# Fitting a nanobody to RecO

The target surface in this design is a patch of strands and loops on RecO, a DNA repair protein from Sphingomonadales. It mixes charged and polar side chains with a few hydrophobic ones, and a 112-residue nanobody covers it using both its CDR loops and its framework.

Target sequence: MHLRAEAILLSIRSHGEHGAVVRALTEEHGLLPGYVRGGRSRRLRPVLQPANIVLGDWRARTEEQLAALTVEPIRSRAALFAEPLPAAALEWVTALAAATLPEGQPYPRIWAALDGVIGAVEAAPSARGWALPLARYELLLLAELGYGLDADRLPQELREGGSADWPAIFAALRTTGEALERNLLAERRADLPSARARLVERLQRAVA

Starting nanobody: EVQLVESGGGLVQAGGSLRLSCVASGISSSINAWAWYRQPPGNERDWVATIKDDELDTADSVKGRFTVSRDNAKNTLYLQMNSLEPEDTATYYCWDIRRDIWGQGTLVTVSS

The two are predicted to dock like this:
């Protein structure tokens, strides 16, 4: 297998003495794992960060093997990680995708939604500009993976575009959070529900 | 869904040996890339050993004392630990690298 694609980095885990295991989302090939030799080096550490966009080159002898991955940077989101709340948002949306999306299956609507919520975090002057997009991203991910919610159980703001006040946004996040916990996160990644809870707590404090 | 279950941990005296097992279930074929990690009390997880396809790699700190192996027919990864030292005390985890799935761990305690 030899594949080149633009990818949004989802998760980076140190592995071995010097390397990293990277999971990245591509538009046409879905989630692709890879091993980056020297991925803990000073040169690659700033490149290998969640939400960054890279050009990836995956190479393996067979489809069943963990590919060797080399990366070239395209777009850095490093500036957002200087701010705790935007950083927590980016870490959450990328980790959720990494933990829940099946390998090798394209999800073009999730790709677009992930890119969109990261873009909203980058562009918005405050969390008001991205908190509802965050809830919509979570809802779309649930629906695409077969856990869509009944329309009459959704806050109106999730069903239609537009703006919302903070109580409505938190109601939406409670709804999607409960669905994620029940359907996708319960037994797989105990750290993910805690990470989301910390994000929501920080969001609540920021608007208090 | 792939599940990993470690076993074989326990209390052992320094200089002793243990063999850990990690059994994978919920898959139709063998795991091609998987590893042992350990988490000493109050510390982060450290890499111990890897099998990737037919290649073996072992952390320098345990090289010569620990041996990783597998039995594809049983979907099982092994860690043979010899000449154990108190510093080897940790919870040992196995990891399906490609699927990013961890077992719940098995505790190894090495007494002096």
């Amino acid at each position: 297998m030899h594949l080149r694609a633009e990818a949004i980095l989802l998760s980076i885990r140190s592995h071995g003495e010097h390397g990293a295991v990277v999971r990245a989302l591509t538009e046409e090939h879905g989630l692709l794992p890879g091993y980056v030799r020297g991925g803990r080096s000073r040169r690659l550490r700033p490149v290998l960060q969640p939400a960054n966009i890279v050009l990836g080159d995956w190479r393996a002898r067979t489809e069943e093997q963990l590919a060797a991955l080399t990366v070239e940077p395209i777009r850095s989101r490093a500036a957002l990680f200087a701010e705790p709340l935007p950083a927590a948002a980016l870490e959450w949306v990328t980790a959720l995708a990494a933990a829940t999306l099946p390998e090798g299956q394209p999800y073009p609507r999730i790709w677009a939604a992930l890119d969109g919520v990261i873009g909203a975090v980058e562009a918005a002057p405050s969390a008001r500009g991205w908190a509802l997009p965050l809830a919509r991203y979570e809802l779309l991910l649930l629906a695409e993976l077969g856990y869509g919610l009944d329309a009459d159980r959704l806050p109106q703001e999730l069903r239609e575009g537009g703006s919302a006040d903070w109580p409505a946004i938190f109601a939406a996040l409670r709804t999607t959070g409960e669905a994620l916990e029940r359907n996708l996160l319960a037994e797989r990644r105990a750290d993910l529900p805690s990470a989301r809870a910390r994000l929501v707590e920080r969001l609540q404090r920021a608007v208090a | 869904e792939v599940q990993l279950v470690e076993s074989g941990g326990g209390l052992v005296q320094a200089g002793g040996s243990l063999r850990l097992s990690c059994v994978a279930s919920g898959i139709s074929s063998s795991i091609n890339a998987w590893a042992w990690y350990r988490q000493p009390p109050g510390n982060e997880r450290d890499w111990v050993a890897t099998i990737k396809d037919d290649e073996l790699d072992t952390a320098d700190s345990v090289k010569g004392r620990f041996t990783v192996s597998r039995d594809n027919a049983k979907n099982t990864l092994y860690l043979q630990m010899n000449s154990l030292e108190p510093e080897d005390t940790a919870t040992y985890y196995c990891w399906d690298i490609r699927r990013d799935i961890w077992g719940q761990g098995t505790l190894v305690t090495v007494s002096s």

All structures and outcomes here are a model's predictions, plausible but untested by experiment. Numbering runs sequentially along each chain, without an antibody scheme. Each step makes one change to the nanobody and compares it with the reference, the best design so far.

## 1. Lysine in place of Ile97

Ile97, in CDR3, rests against the target's His15, Val21 and Leu66. Can lysine do that job?

Result: The design ranks far worse, with no reliable placement on the target. Burying a charge in this largely hydrophobic spot is probably costly.

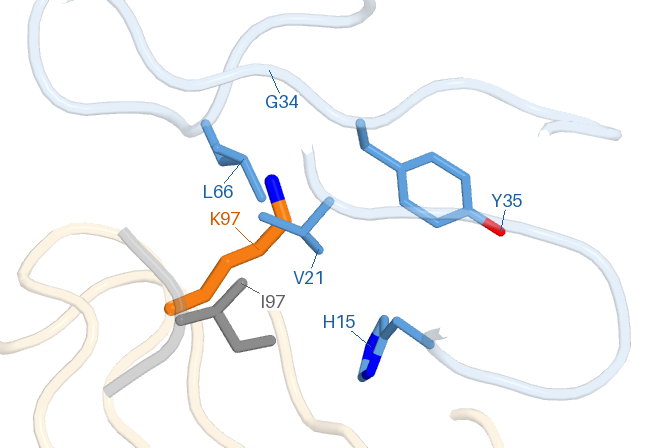
Lysine (orange) in place of Ile97 (gray), laid onto the earlier pose, with target residues including His15, Val21 and Leu66 in blue. Here and below, any dashes link polar atoms that lie close in one sampled model; the text counts only contacts that most of the models share.

## 2. Asparagine in place of Asp100

Asp100, in CDR3, forms salt bridges with the target's Arg13 and Arg189 and leans on Arg23. What happens without its charge?

Result: The modelled interface deteriorates. Asparagine still touches Arg23, but the salt bridges disappear. Since the shape hardly changes, charge is the likely cause.

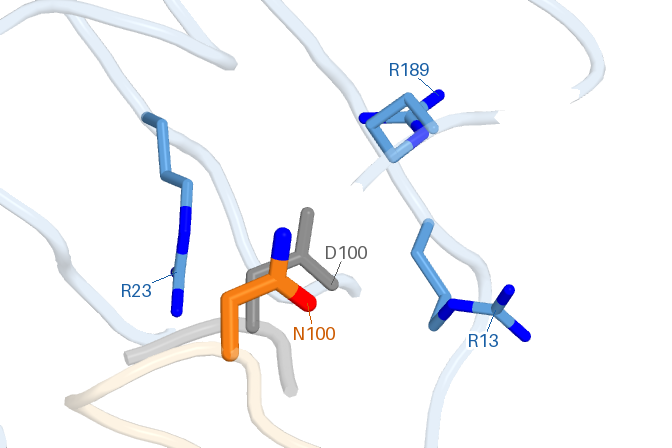
Asparagine in place of Asp100, with the target's Arg13, Arg23 and Arg189.

## 3. Phenylalanine in place of Trp95

Trp95, in CDR3, lies against the target's Arg13, His15 and Val21. How does a smaller aromatic fare?

Result: The two designs rank about level, and tryptophan stays. Phenylalanine only grazes His15, and the nanobody shifts. Its Ser28 and Ser29 gain hydrogen bonds to the target's Glu64, which may offset the contacts lost.

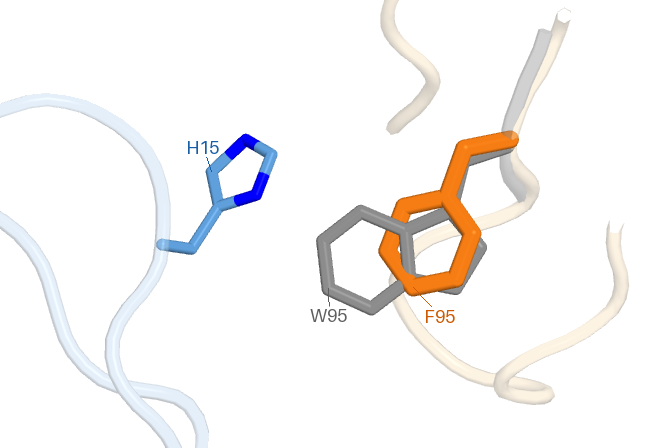
Phenylalanine in place of Trp95 near the target's His15, with the old binder laid onto the new pose.

## 4. Aspartate in place of Arg98

Arg98, in CDR3, pairs with the target's Glu103 and hydrogen-bonds to the backbone of its Glu63, Glu64 and Gln65. What does reversing the charge do?

Result: The variant badly underperforms in silico, and the model cannot dock it with confidence. Aspartate probably repels the nearby glutamates, and its side chain cannot donate those hydrogen bonds.

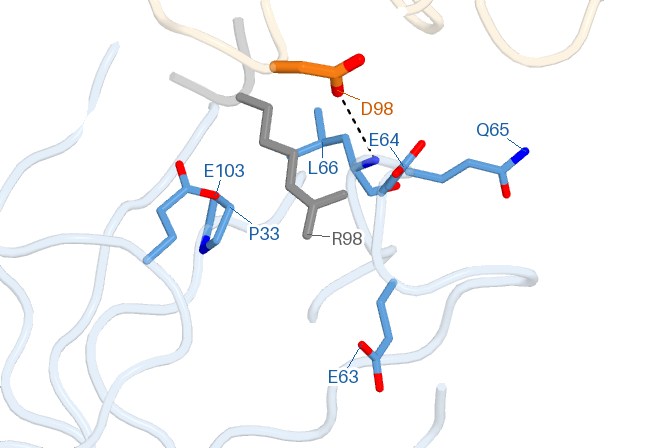
Aspartate in place of Arg98, with target residues including Glu63, Glu64 and Glu103.

## 5. Lysine in place of Asp100

Asp100 sits among the target's Arg13, Arg23 and Arg189. How does lysine fare in that company?

Result: It scores far below the reference and yields no trustworthy pose. Neutralizing this position already hurts, and a positive charge likely adds repulsion from the arginines.

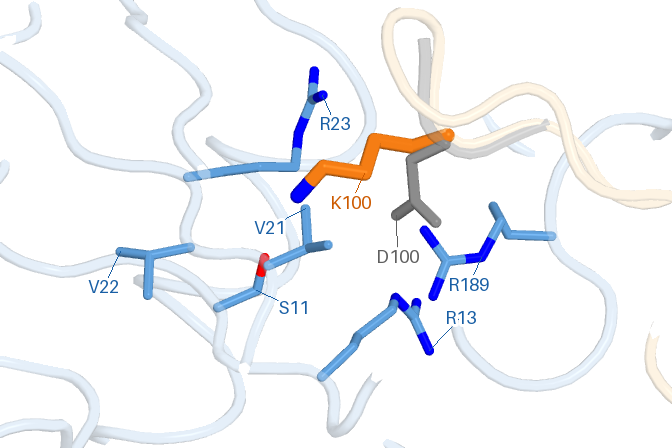
Lysine in place of Asp100, laid onto the earlier pose, with target residues including Arg13, Arg23 and Arg189.

## 6. Alanine in place of Asn32

Asn32, in CDR1, hydrogen-bonds to the backbone of the target's Glu64. What comes of trimming it?

Result: The design is predicted to bind better and becomes the reference. Alanine merely brushes Glu64 and Gln65, and the nanobody's Lys52 loses its hydrogen bond to the target's Leu66. The contacts do not explain the gain.

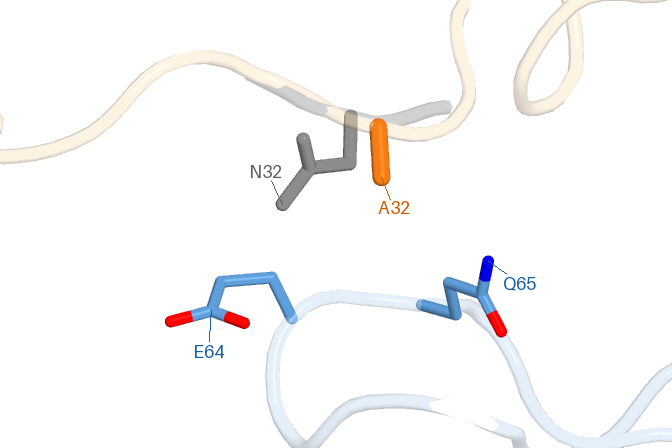
Alanine in place of Asn32, with the target's Glu64 and Gln65.

## 7. Histidine in place of Ala33

Ala33, in CDR1, sits against the target's Leu66. What does a ring do here?

Result: The modelled interface deteriorates sharply. Histidine reaches both Gln65 and Leu66, but the nanobody's Ile97 loses Leu66 and its Arg98 loses the hydrogen bond to Gln65. The ring may crowd CDR3 away from this target loop.

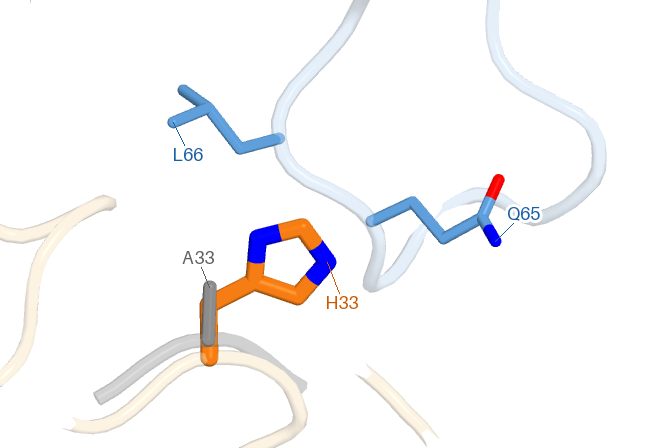
Histidine in place of Ala33, with the target's Gln65 and Leu66.

## 8. Tryptophan in place of Ile97

Ile97 nestles among the target's His15, Val21 and Leu66. Would a larger hydrophobic side chain suit them?

Result: This variant ranks far worse, and no convincing complex emerges. Tryptophan is probably too bulky, suggesting that size matters here as well as hydrophobicity.

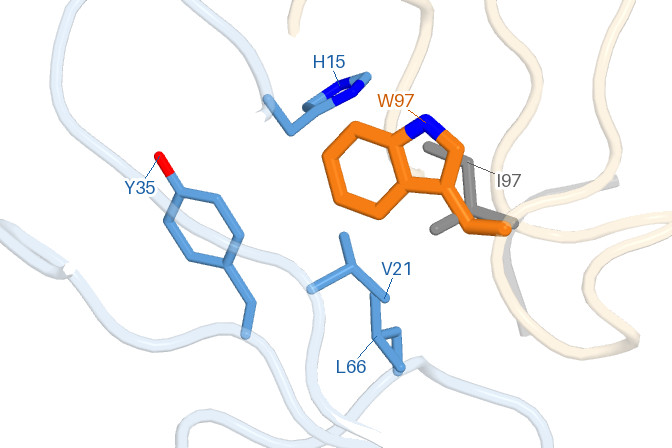
Tryptophan in place of Ile97, with the target's His15, Val21, Tyr35 and Leu66.

## 9. Tyrosine in place of Ala33

Ala33 offers the target's Leu66 a methyl group. How does tyrosine compare?

Result: It scores far below the reference. Tyrosine keeps the Leu66 contact, but the nanobody's Ile97 loses it, and its Asp53 no longer lies against the target's Gln65. As with histidine, added bulk seems to disturb neighboring contacts.

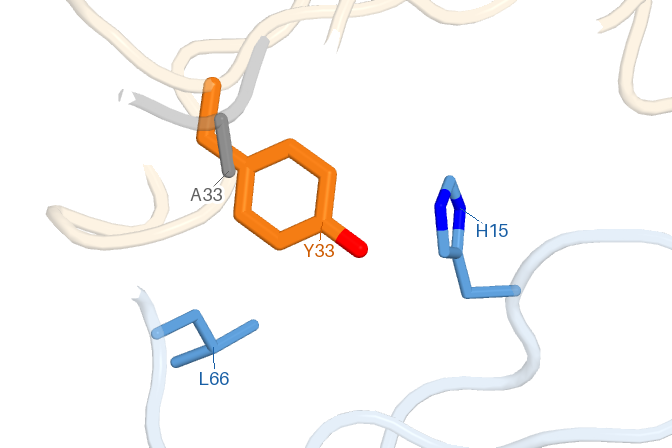
Tyrosine in place of Ala33, with the target's His15 and Leu66.

## 10. Lysine in place of Arg98

Arg98 bridges to the target's Glu103 and hydrogen-bonds along the backbone from Glu63 to Gln65. What does the other long, positive side chain do?

Result: Lysine outperforms arginine in silico and joins Ala32 in the reference. It keeps the salt bridge and the Glu63 hydrogen bond, giving up those to Glu64 and Gln65 while settling against Gln65 and Leu66. The nanobody's Ile97 also gains a backbone hydrogen bond to the target's Arg23. The slimmer side chain may fit more snugly.

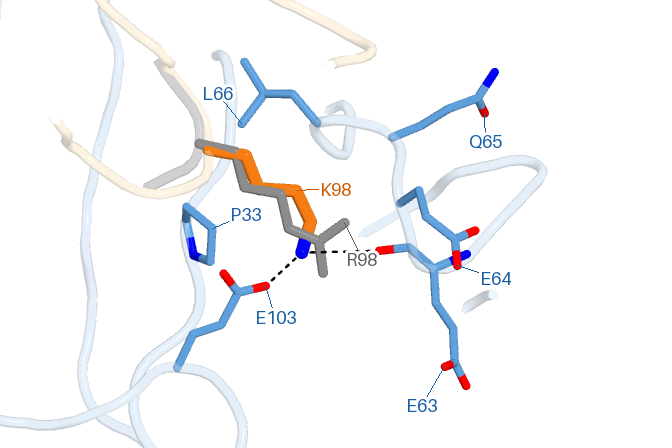
Lysine in place of Arg98, with target residues including Glu63, Gln65, Leu66 and Glu103.

## 11. Histidine in place of Ala33, alongside Lys98

Ala33 still touches the target's Leu66. How does histidine fare now that the nanobody carries Lys98?

Result: The design ranks worse, though by less than in step 7. Histidine contacts Gln65 and Leu66 and hydrogen-bonds to the Leu66 backbone. Those contacts do not explain the drop, although a ring may still be awkward to accommodate.

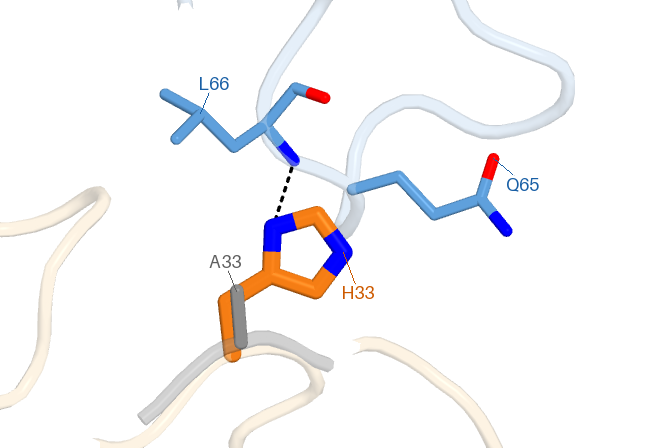
Histidine in place of Ala33, with the target's Gln65 and Leu66.

## 12. Asparagine in place of Lys98

Lys98 runs along the target's Glu63 to Leu66 loop and pairs with Glu103. Can a shorter, neutral residue serve?

Result: Predicted binding weakens. Asparagine touches Leu66 and hydrogen-bonds to the Glu64 backbone, but the salt bridge is gone. With arginine and aspartate also tried, the pattern points to a preference for reach and positive charge.

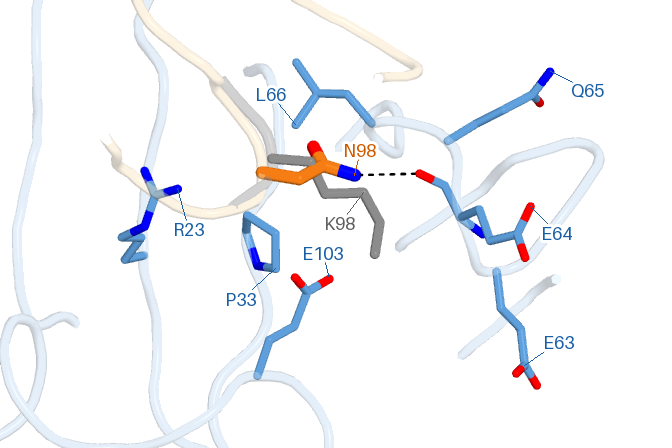
Asparagine in place of Lys98, with target residues including Glu64, Leu66 and Glu103.

## 13. Asparagine in place of Lys52

Lys52, in CDR2, leans on the target's Leu66. What does a compact amide do there?

Result: The modelled interface improves, and Asn52 is carried forward. It keeps the contact and restores a hydrogen bond to the Leu66 backbone, perhaps holding it more steadily than flexible lysine could. Nearby, the nanobody's Lys98 gains a hydrogen bond to the target's Gln65 while its Asp53 loses one.

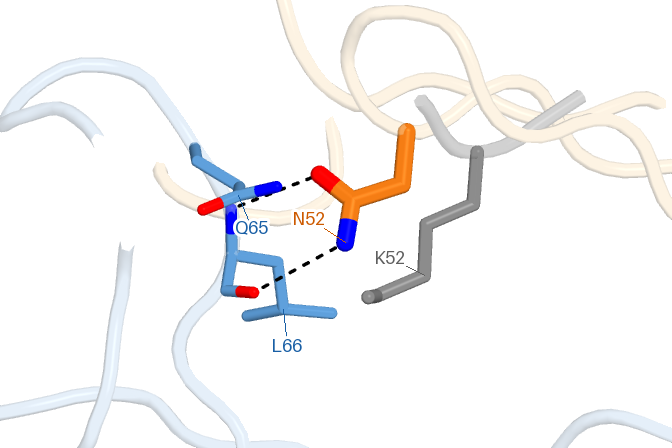
Asparagine in place of Lys52, with the target's Gln65 and Leu66.

## 14. Leucine in place of Ile97

Ile97 now touches the target's Val21 and Leu66, and its backbone hydrogen-bonds to Arg23. Does the branching of its side chain matter?

Result: The ranking is essentially unchanged, so isoleucine remains. Leucine contacts His15, Val21 and Leu66 but lacks the Arg23 bond. Unlike lysine or tryptophan, it preserves both size and hydrophobicity, which probably explains the tolerance.

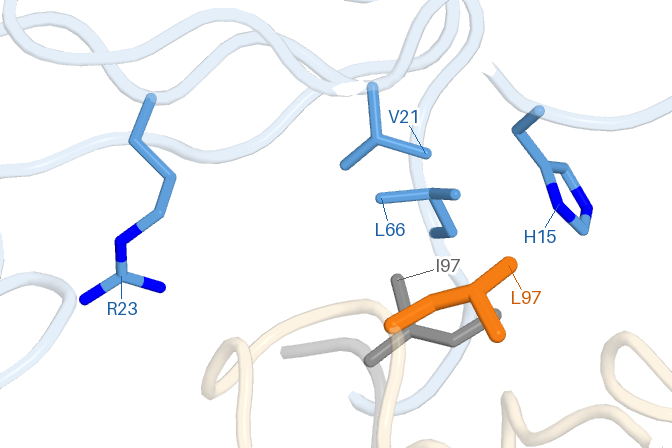
Leucine in place of Ile97, with the target's His15, Val21, Arg23 and Leu66.

## 15. Tyrosine in place of Asn52

Asn52 rests on the target's Leu66 and hydrogen-bonds to its backbone. How does an aromatic ring compare?

Result: The variant is predicted to bind far worse. Tyrosine loses the hydrogen bond and scarcely reaches Leu66, and the nanobody's Lys98 loses that residue too. The ring likely fits poorly against this loop.

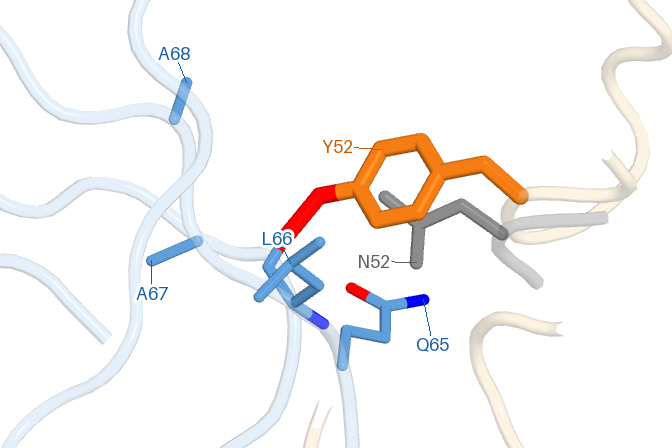
Tyrosine in place of Asn52, with the target's Gln65, Leu66, Ala67 and Ala68.

## 16. Glycine in place of Asn52

Asn52 meets the target at Leu66. What happens with no side chain at all?

Result: The design underperforms in silico. Glycine makes no lasting contact, and the nanobody's Ala33 also loses Leu66. Asparagine's advantage thus seems to come from its own interactions as well as its modest size.

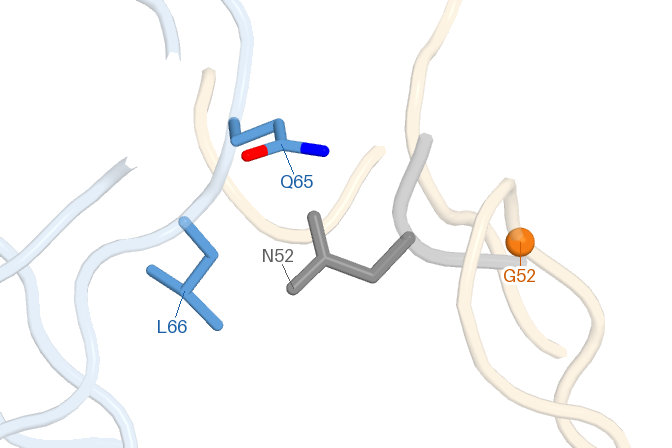
Glycine in place of Asn52, with the target's Gln65 and Leu66.

## 17. Lysine in place of Arg99

Arg99, in CDR3, only skims the target's Arg23. Does lysine behave differently?

Result: It scores about the same, and arginine stays. Lysine is just as loosely engaged with Arg23, so the swap probably alters little at the interface.

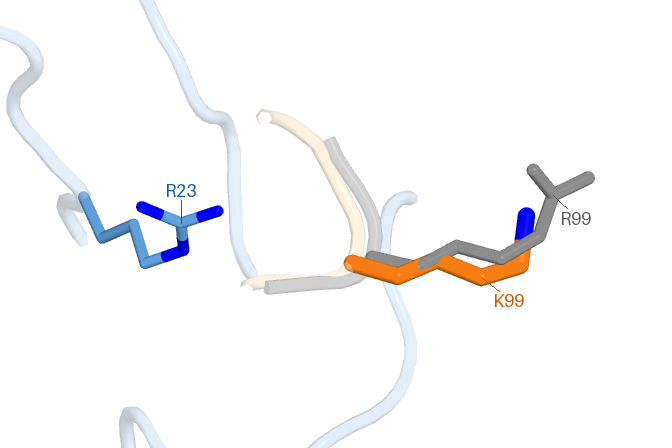
Lysine in place of Arg99, with the target's Arg23.

## What RecO wants from a binder

The best design carries alanine in place of Asn32, asparagine in place of Lys52 and lysine in place of Arg98. It ranks far better than the start, with a confidently predicted interface.

Final nanobody: EVQLVESGGGLVQAGGSLRLSCVASGISSSIAAWAWYRQPPGNERDWVATINDDELDTADSVKGRFTVSRDNAKNTLYLQMNSLEPEDTATYYCWDIKRDIWGQGTLVTVSS

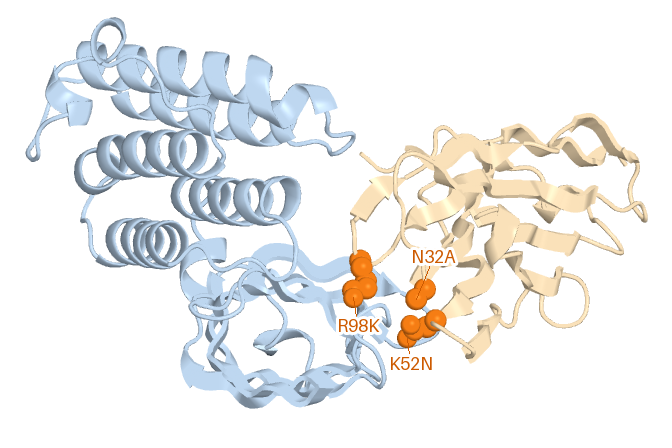
The final complex, with RecO in pale blue, the nanobody in pale orange and the changed side chains as orange spheres.

In CDR3, the predictions favor a medium-sized hydrophobic residue at 97, isoleucine or leucine, against the target's Val21 and Leu66. Position 98 prefers a long, positive side chain, ideally lysine, to reach the target's Glu103. Aspartate is favored at 100, near the target's arginines, although its salt bridges are not among the final design's contacts. Positions 95 and 99 tolerate the conservative changes tried.

Along the target's Glu64 to Leu66 loop, the predictions favor compact residues: alanine at nanobody positions 32 and 33, and asparagine at 52 to hydrogen-bond with the backbone. The nanobody's Tyr37, Trp47 and Thr50 also cover the target's Ser14 to Glu17 stretch, but no step tests them.

The changes to avoid, by these predictions, are rings at 33, tyrosine or glycine at 52, lysine or tryptophan at 97, and loss or reversal of charge at 98 or 100.